# What a binder needs to hold an archaeal cupin domain-containing protein

Target, a cupin domain-containing protein from Archaea: MITRAVDTKTVKVTNKITRRMVVCGQKCQIIEFVLEKGAVIPAHRHPHEQIGYVQKGKLKMLIDGQISILTQGDGYWIEPNVEHEVEVLEDSIAIDVFSPPREDFKT
Starting antibody Fv (H: is the heavy chain, L: the light, each numbered sequentially): VH: QVQLKQSGAELMKPGASVKISCKATGYTFKTHYMEWVKQRPGHGLEWIGEIFGLFGTANYNEKFKGKATLTADTSSNTAYMQLSSLTSEDSAVYYCARIMYNDRYRVSVHGMDFWGQGTSVTVSS VL: DIQLTQSPASLSASVGETVTITCRASGNIYNRLAWYQQKQGKSPQLLVYNANNLEDGVPSRFSGSGSGTQYSLKINSLQPEDFGNYYCQHGYRLPLTFGGGTKLELK

Predicted complex (target, then binder):
């Protein structure tokens, strides 16, 4: 099954953050985040395993007490229930994969 | 409005097991963590563990592994805690509590913003 | 595991006084600190989260402050309904832990 970008919905989370569910399978889900410089995704956690990478830009990530600066092509792995926080240092695009799918991101 | 309603008081014999329920209303149960907390007189509050509704997966305080078993039923929006092999040390009030949820970002944050009324468990000597 | 040391263990005060309760963490909890009030025979109620954010419906005479390992709850101009027990709790990492509590009594 193919999902066309025009058929996906973009959700405005804040004035500086949008998310778009690119595709959702039975066990995995891809989310695109478009992030404006200065945005902050506050510290949070979820039971879903998360992997992703920076397609464009620069992010400061605090994962389980460890700070890393990530740029284009860098990847990250967030284990279930691990707290993480993101500060957007430059206009960025992050591609995140969740397993299992985030039910709360389907709408 | 969010409400957590727990099952009633239990008087138990040593060695028995008890199952406490916590029924959630007023929010989307399956996308939230539910915490369980023990309070004995004079001992303050102890975190037992938590369960995420949709997955039914639990995280436990190591102290309570083997003592407590957490489950969830999304069809009834109810979380459960079973305590096994009861002793007098298990006599306490047990609370369920919801982890705070940021609706804008749709993520769990910290803090327990709604609590059940508590369930008293008394284990006879 | 992160331990929380709460002080004082008990405190006597009169209506109209200002009191401060402190909570010290054994390691940095990055402001993931909550304060609860528990009146006798009742469930705990959230007062403050993220160290200094007042929960909706909590009177403005309550305030939280601190960072790193040192946190405080301040109650200005005590009212009769403020007497009871107070607990701090960190939500930075599992396991979640509570402070030992502070009993606030009418003098």

Every structure and binding outcome here is computed from models, and none has been tested in the laboratory.

## 1. H:E50Y

Will H:E50Y, in CDR-H2, let the binder engage the target more strongly?

Result: No, less strongly; the predicted loss is large, and the starting antibody stays as the working design. H:Glu50 forms a salt bridge with target Arg45. H:Tyr50 makes only slight contact with target Arg45 and Asn81. The likely reason is charge: tyrosine cannot replace glutamate's negative charge beside an arginine.

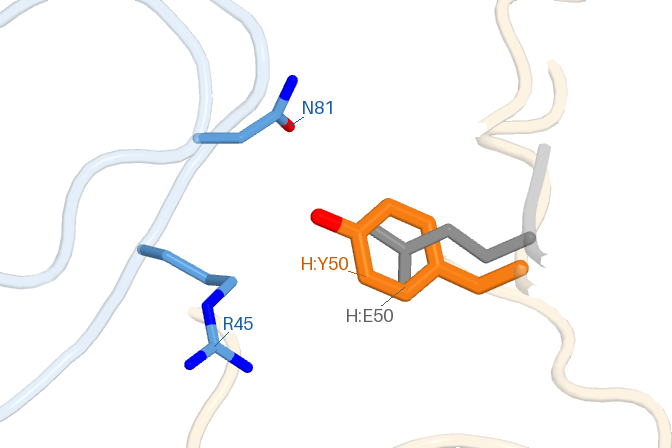
Close-up of H:E50Y near target Arg45 and Asn81, with the old side chain gray, the new one orange and target residues blue. These views use one predicted model apiece and draw its polar contacts as dashes; a bond that most other predictions lack is treated as absent in the text.

## 2. H:F52Y and H:Y105F

If the variant with H:F52Y (CDR-H2) and H:Y105F (CDR-H3) were made, would it lose grip on the target?

Result: No, its grip is predicted to tighten, and both mutations enter the working design. H:Tyr52 keeps the contacts of H:Phe52 with target Pro47 and His48. H:Phe105 gives up a hydrogen bond to the backbone of target Val40, but still touches Val13, Thr14, Ile41 and Pro42 and adds Ile17. A less polar ring plausibly suits this largely greasy patch, though the two mutations are not separated.

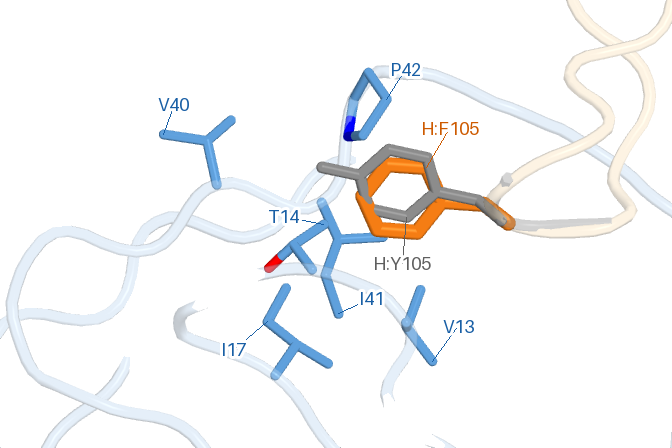
Close-up of H:Y105F with target Val13, Thr14, Ile17, Val40, Ile41 and Pro42.

## 3. H:S108D and L:G91Q

Give me a call on H:S108D (CDR-H3) with L:G91Q (CDR-L3): keep, cut, or indifferent?

Result: Cut; binding is predicted to worsen greatly, and the working design is unchanged. Before the change, H:Ser108 shares a backbone-to-backbone hydrogen bond with target Arg45, and L:Gly91 lies at the edge of target Glu83. The model cannot place the variant reliably on the target, so there are no new contacts to explain the loss or to say which mutation matters more.

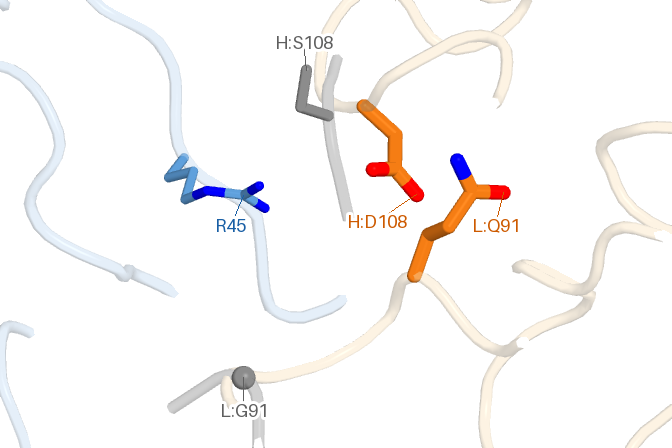
Close-up of H:S108D and L:G91Q, with target Arg45 drawn.

## 4. L:Y92F

How should the L:Y92F variant, changed in CDR-L3, be ranked against the working design in binding the target?

Result: Above it, by prediction, so L:Phe92 is carried forward. L:Tyr92 makes a hydrogen bond to the backbone of target Gly65. L:Phe92 loses that bond, yet its ring now rests against target Asp64 and Gly65. Ring contact may be worth more here than the hydroxyl group.

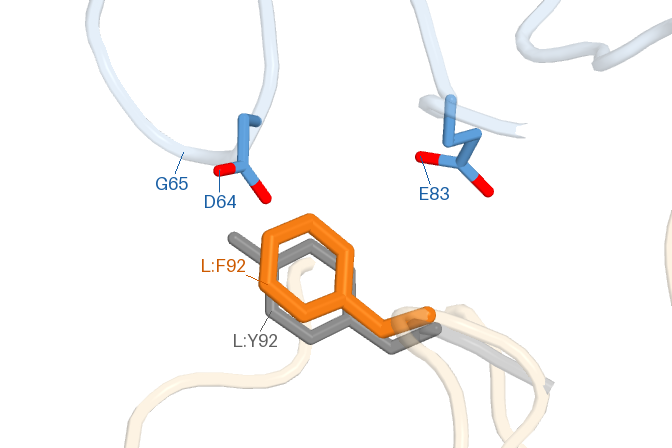
Close-up of L:Y92F with target Asp64, Gly65 and Glu83.

## 5. H:F55Y

Will H:F55Y, in CDR-H2, let the binder engage the target more strongly?

Result: No, about as strongly, by prediction; the working design keeps H:Phe55. Both rings touch target Pro47, His48 and Pro100. H:Tyr55 adds hydrogen bonds to target His48 and to the backbone of Pro101, while H:Tyr101 loses its hydrogen bond to target Asp104. Those changes may offset each other.

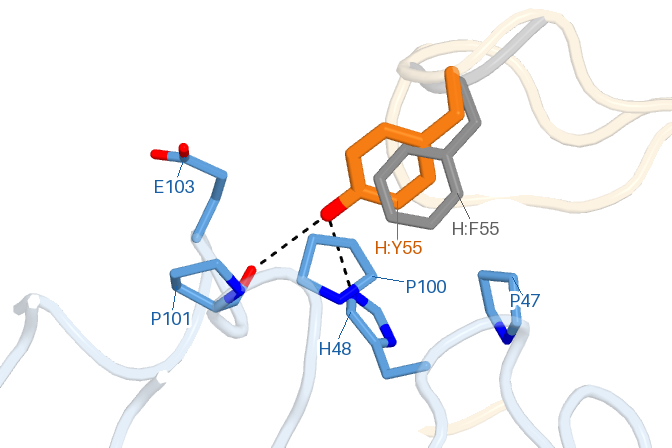
Close-up of H:F55Y with target Pro47, His48, Pro100, Pro101 and Glu103.

## 6. H:E50Y and H:Y101R

If the variant with H:E50Y (CDR-H2) and H:Y101R (CDR-H3) were made, would it lose grip on the target?

Result: Yes, its grip is predicted to loosen greatly, and neither mutation is kept. H:Arg101 swaps a hydrogen bond to target Asp104 for a salt bridge, a sensible pairing of charges. But H:Tyr50 again gives up the salt bridge with target Arg45, touching Arg45 and Asn81 instead, and L:Tyr30 loses its contacts with target Gly65. Since H:E50Y alone is costly in step 1, the missing negative charge probably contributes.

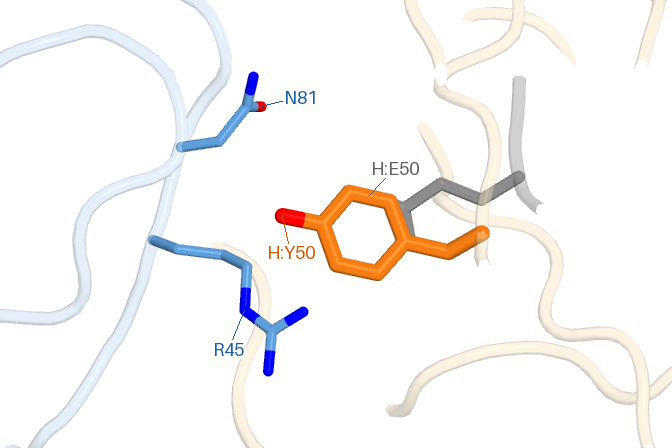
Close-up of H:E50Y with target Arg45 and Asn81.

## 7. H:Y33H and H:F105M

Give me a call on H:Y33H (CDR-H1) with H:F105M (CDR-H3): keep, cut, or indifferent?

Result: Cut; binding is predicted to worsen greatly, and the working design stands. H:Tyr33 lies against target Arg45, His46 and Pro47 and hydrogen-bonds to Asn81; H:His33 keeps only the hydrogen bond. H:Met105 retains contact with target Val13 and Ile41 but loses Thr14, Ile17 and Pro42, though its backbone gains a hydrogen bond to Arg102. Lost ring contact at both sites is a plausible cause, with the shares unknown.

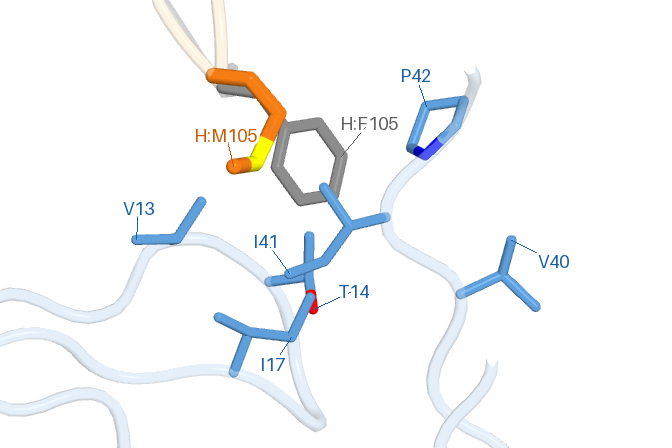
Close-up of H:F105M with target Val13, Thr14, Ile17, Val40, Ile41 and Pro42.

## 8. H:Y33E and L:Y30F

How should the variant with H:Y33E (CDR-H1) and L:Y30F (CDR-L1) be ranked against the working design in binding the target?

Result: Far below it, by prediction, so neither mutation is kept. H:Glu33 has only slight contact with target Arg45 and Pro47, and the hydrogen bond to Asn81 is gone. L:Phe30 still touches target Leu62 and Gly65 but loses a hydrogen bond to the backbone of Gly65. The larger contact loss is at H:33, where a negative charge near Arg45 does not appear to make up for the missing ring.

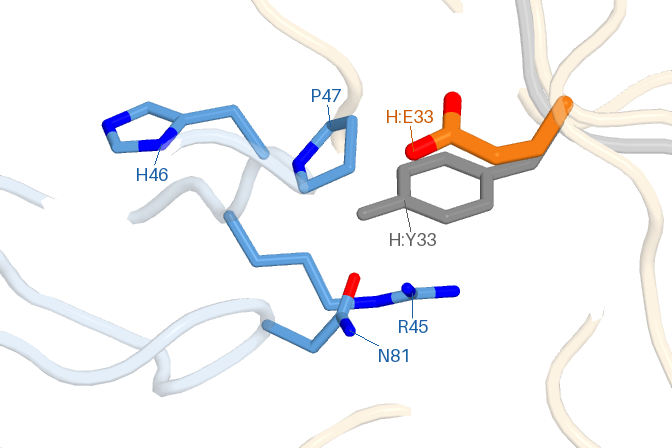
Close-up of H:Y33E with target Arg45, His46, Pro47 and Asn81.

## 9. H:Y33D

Will H:Y33D, in CDR-H1, let the binder engage the target more strongly?

Result: No, much less strongly, by prediction; H:Tyr33 stays in the working design. This mutation stands alone, so the loss belongs to it. H:Asp33 only grazes target Arg45, losing His46, Pro47 and the hydrogen bond to Asn81. A short, charged side chain probably cannot cover the surface that the tyrosine ring covers.

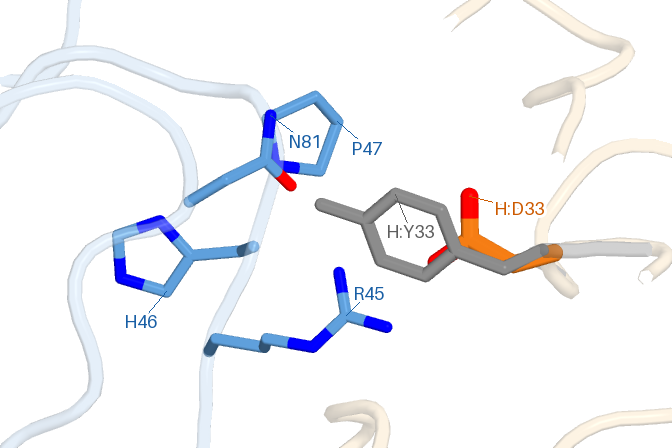
Close-up of H:Y33D with target Arg45, His46, Pro47 and Asn81.

## 10. H:I99L

If the H:I99L variant, changed in CDR-H3, were made, would it lose grip on the target?

Result: No, its grip is predicted to tighten, and H:Leu99 joins the working design. Isoleucine and leucine are both nonpolar and similar in size, and each makes only marginal contact with target Arg45. The contacts do not explain the gain.

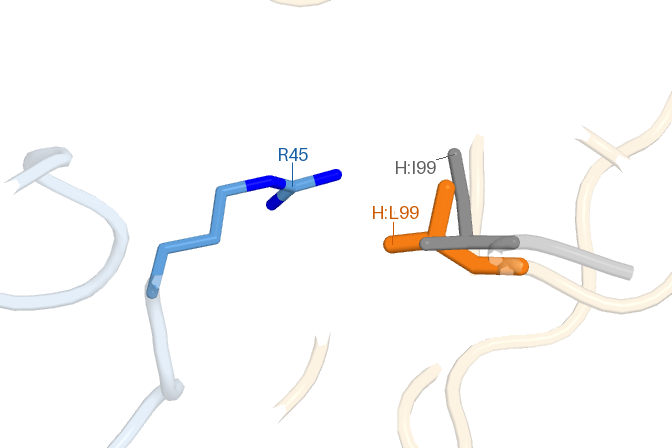
Close-up of H:I99L with target Arg45.

## 11. H:F55I, H:R104K, H:F105I and L:L94P

Give me a call on H:F55I (CDR-H2), H:R104K and H:F105I (both CDR-H3) with L:L94P (CDR-L3): keep, cut, or indifferent?

Result: Cut; binding is predicted to worsen greatly, and none of the four is kept. H:Ile55 still reaches target Pro47, His48 and Pro100. H:Ile105 keeps Val13 and Pro42 but loses Thr14, Ile17 and Ile41, while H:Lys104 keeps Thr14 and loses Val13. L:Pro94 retains a slight contact with Arg45 but not with Asn81. Losing two aromatic rings may matter, but the mutations are not separated.

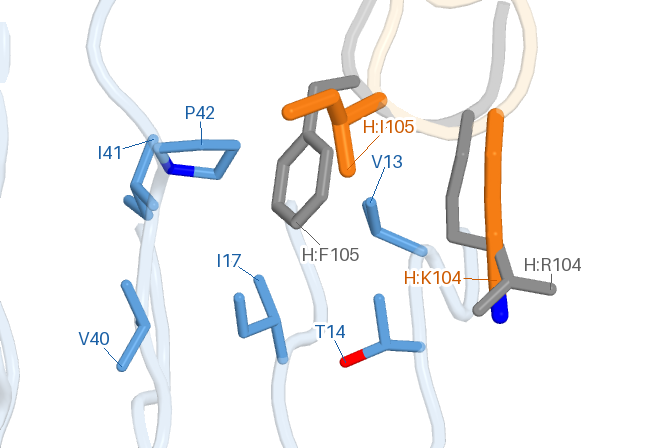
Close-up of H:F105I and H:R104K with target Val13, Thr14, Ile17, Val40, Ile41 and Pro42.

## 12. H:Y33K, H:N59K, H:N102D and L:R32E

How should the variant with H:Y33K (CDR-H1), H:N59K (CDR-H2), H:N102D (CDR-H3) and L:R32E (CDR-L1) be ranked against the working design in binding the target?

Result: Far below it, by prediction, and the working design is unchanged. It relies on H:Tyr33, on a hydrogen bond from H:Asn59 to target Asn81, and on salt bridges from L:Arg32 to target Glu83 and Glu85; H:Asn102 only skirts Pro42. The variant has no dependable modelled placement. One likely problem is that L:Glu32 would bring negative charge toward two target glutamates, but its share of the loss is unknown.

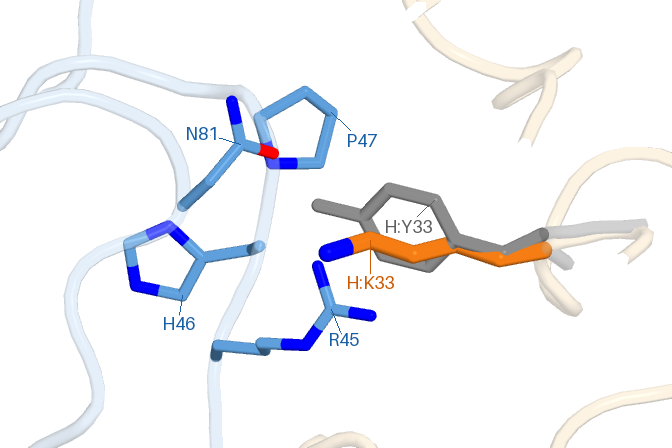
Close-up of H:Y33K, laid onto the earlier design's pose, with target Arg45, His46, Pro47 and Asn81.

## 13. H:F55Y, H:D103E, H:R104I and H:R106G

Will H:F55Y (CDR-H2) with H:D103E, H:R104I and H:R106G (all CDR-H3) let the binder engage the target more strongly?

Result: Yes, more strongly, by prediction, and all four mutations enter the working design. H:Tyr55 gains hydrogen bonds to target His48 and the backbone of Pro101. H:Ile104 keeps Val13 but not Thr14, and residue 103 has no steady target contact either way. H:Gly106 loses the side-chain contacts of H:Arg106 but keeps a backbone hydrogen bond to target Arg102. Removing an arginine near target Arg19 may relieve like-charge repulsion, though the gain cannot be assigned to one mutation.

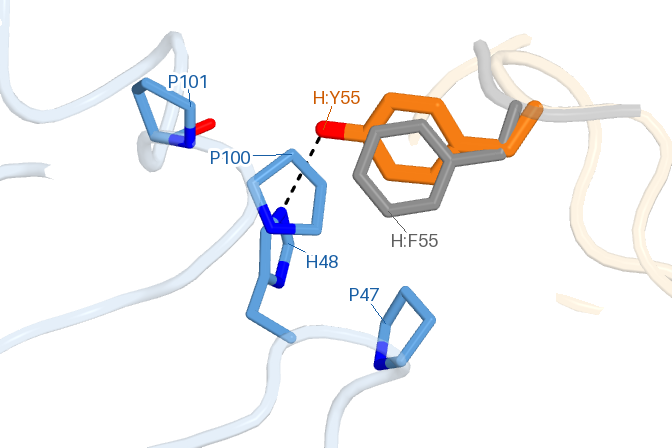
Close-up of H:F55Y with target Pro47, His48, Pro100 and Pro101.

## 14. H:Y52F, H:Y55F, H:F105Y and H:G106R

If the variant with H:Y52F and H:Y55F (both CDR-H2) plus H:F105Y and H:G106R (both CDR-H3) were made, would it lose grip on the target?

Result: Yes, its grip is predicted to loosen, and the working design keeps its own residues. All four positions return to their starting residues. H:Tyr105 and H:Arg106 regain hydrogen bonds to target backbone, and H:Phe52 touches His48 again. H:Phe55 loses two hydrogen bonds, and H:Arg106 again sits near target Arg19. That like-charge contact may offset some of the gains, but the mutations are not separated.

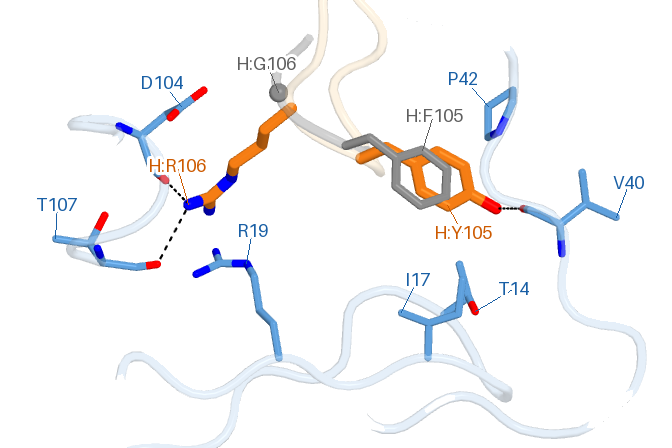
Close-up of H:F105Y and H:G106R with target Thr14, Ile17, Arg19, Val40, Pro42, Asp104 and Thr107.

## 15. H:Y33F, H:Y55G, H:L99I and H:N102A

Give me a call on H:Y33F (CDR-H1), H:Y55G (CDR-H2), and H:L99I and H:N102A (both CDR-H3): keep, cut, or indifferent?

Result: Cut; binding is predicted to worsen greatly, and none is kept. H:Phe33 still touches target Arg45, His46 and Pro47 but loses the hydrogen bond to Asn81. H:Gly55, with no side chain to offer, loses every contact made by H:Tyr55. That is the largest visible loss, though H:L99I and H:N102A may also contribute.

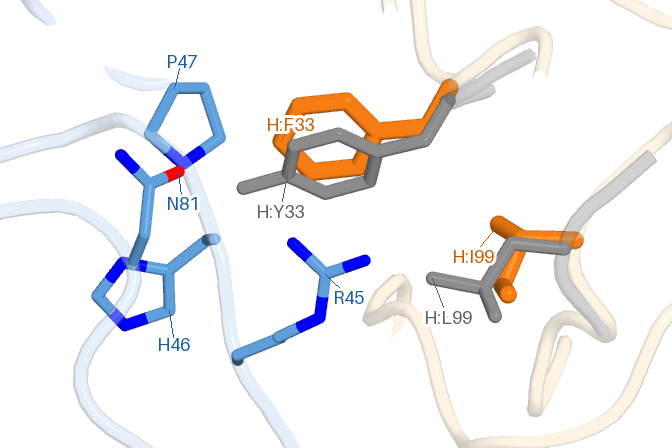
Close-up of H:Y33F and H:L99I with target Arg45, His46, Pro47 and Asn81.

## 16. H:G53P and L:N53K

How should the variant with H:G53P (CDR-H2) and L:N53K (CDR-L2) be ranked against the working design in binding the target?

Result: Level with it, by prediction, so the working design stays as it is. Neither position has steady target contact before or after, which fits the flat outcome.

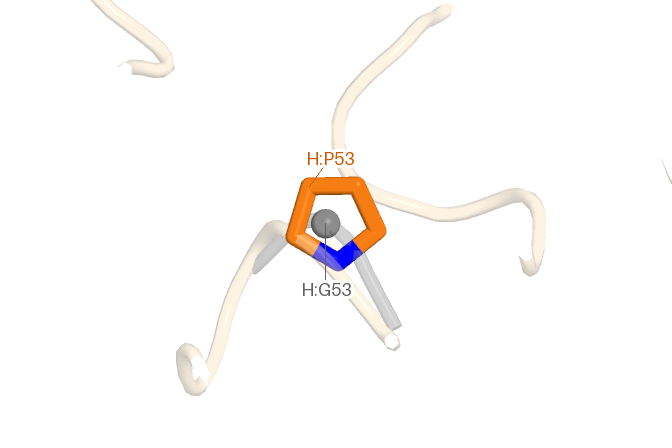
Close-up of H:G53P, with no target residue close enough to be drawn.

## 17. H:T28N

Will H:T28N, in CDR-H1, let the binder engage the target more strongly?

Result: No, about as strongly, by prediction, and H:Thr28 remains. Both side chains are polar and neither makes steady contact with the target, so little change is unsurprising.

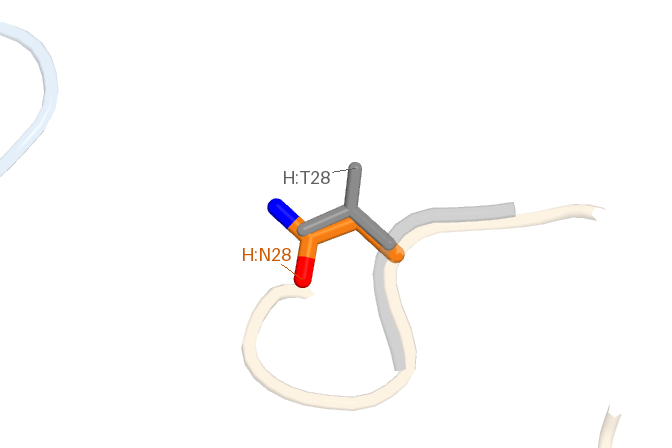
Close-up of H:T28N, with no target residue close enough to be drawn.

## What this target wants from a binder

The best design overall is the one reached in step 13, predicted to bind far more strongly than the starting antibody: VH: QVQLKQSGAELMKPGASVKISCKATGYTFKTHYMEWVKQRPGHGLEWIGEIYGLYGTANYNEKFKGKATLTADTSSNTAYMQLSSLTSEDSAVYYCARLMYNEIFGVSVHGMDFWGQGTSVTVSS VL: DIQLTQSPASLSASVGETVTITCRASGNIYNRLAWYQQKQGKSPQLLVYNANNLEDGVPSRFSGSGSGTQYSLKINSLQPEDFGNYYCQHGFRLPLTFGGGTKLELK

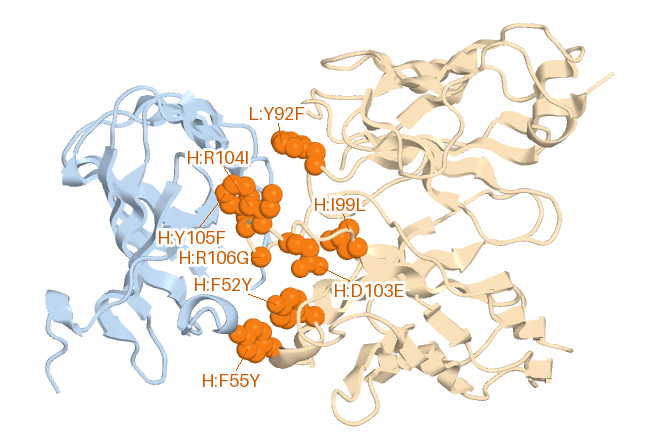
The whole final complex, with the target pale blue, the binder pale orange and the side chains that differ from the start shown as orange spheres.

Around target Arg45, the predictions favor an acid at H:50; tyrosine there fares far worse both alone and in company. H:Glu35 also forms a salt bridge with Arg45 but is never varied. At H:33, they favor tyrosine, which combines ring contact with a hydrogen bond to Asn81. Aspartate alone is costly; histidine, glutamate, lysine and phenylalanine appear only in poor combinations.

Against Pro47, His48 and Pro100, an aromatic residue at H:55 looks best. Phenylalanine and tyrosine are level when compared directly, while isoleucine and glycine occur only in much weaker mixed variants. Against the patch around Val13, Ile17 and Ile41, H:Phe105 is favored, with less certainty because its alternatives always come with other mutations. Glycine at H:106 looks better than arginine, again only from mixed steps.

On the light chain, phenylalanine at L:92 is favored over tyrosine. L:Arg32 and L:Arg93 pair with target acids, Glu83 and Glu85 for the first and Asp64 for the second; reversing the charge at L:32 appears only in a failed combination, and L:93 is untested. Leucine at H:99 is favored without a clear contact-based reason.

The predictions advise against removing the acid at H:50 or the tyrosine at H:33, and suggest caution about placing positive charge near target Arg19 or negative charge near Glu83 and Glu85. Changes out of the target's reach, as at H:28, are expected to matter little.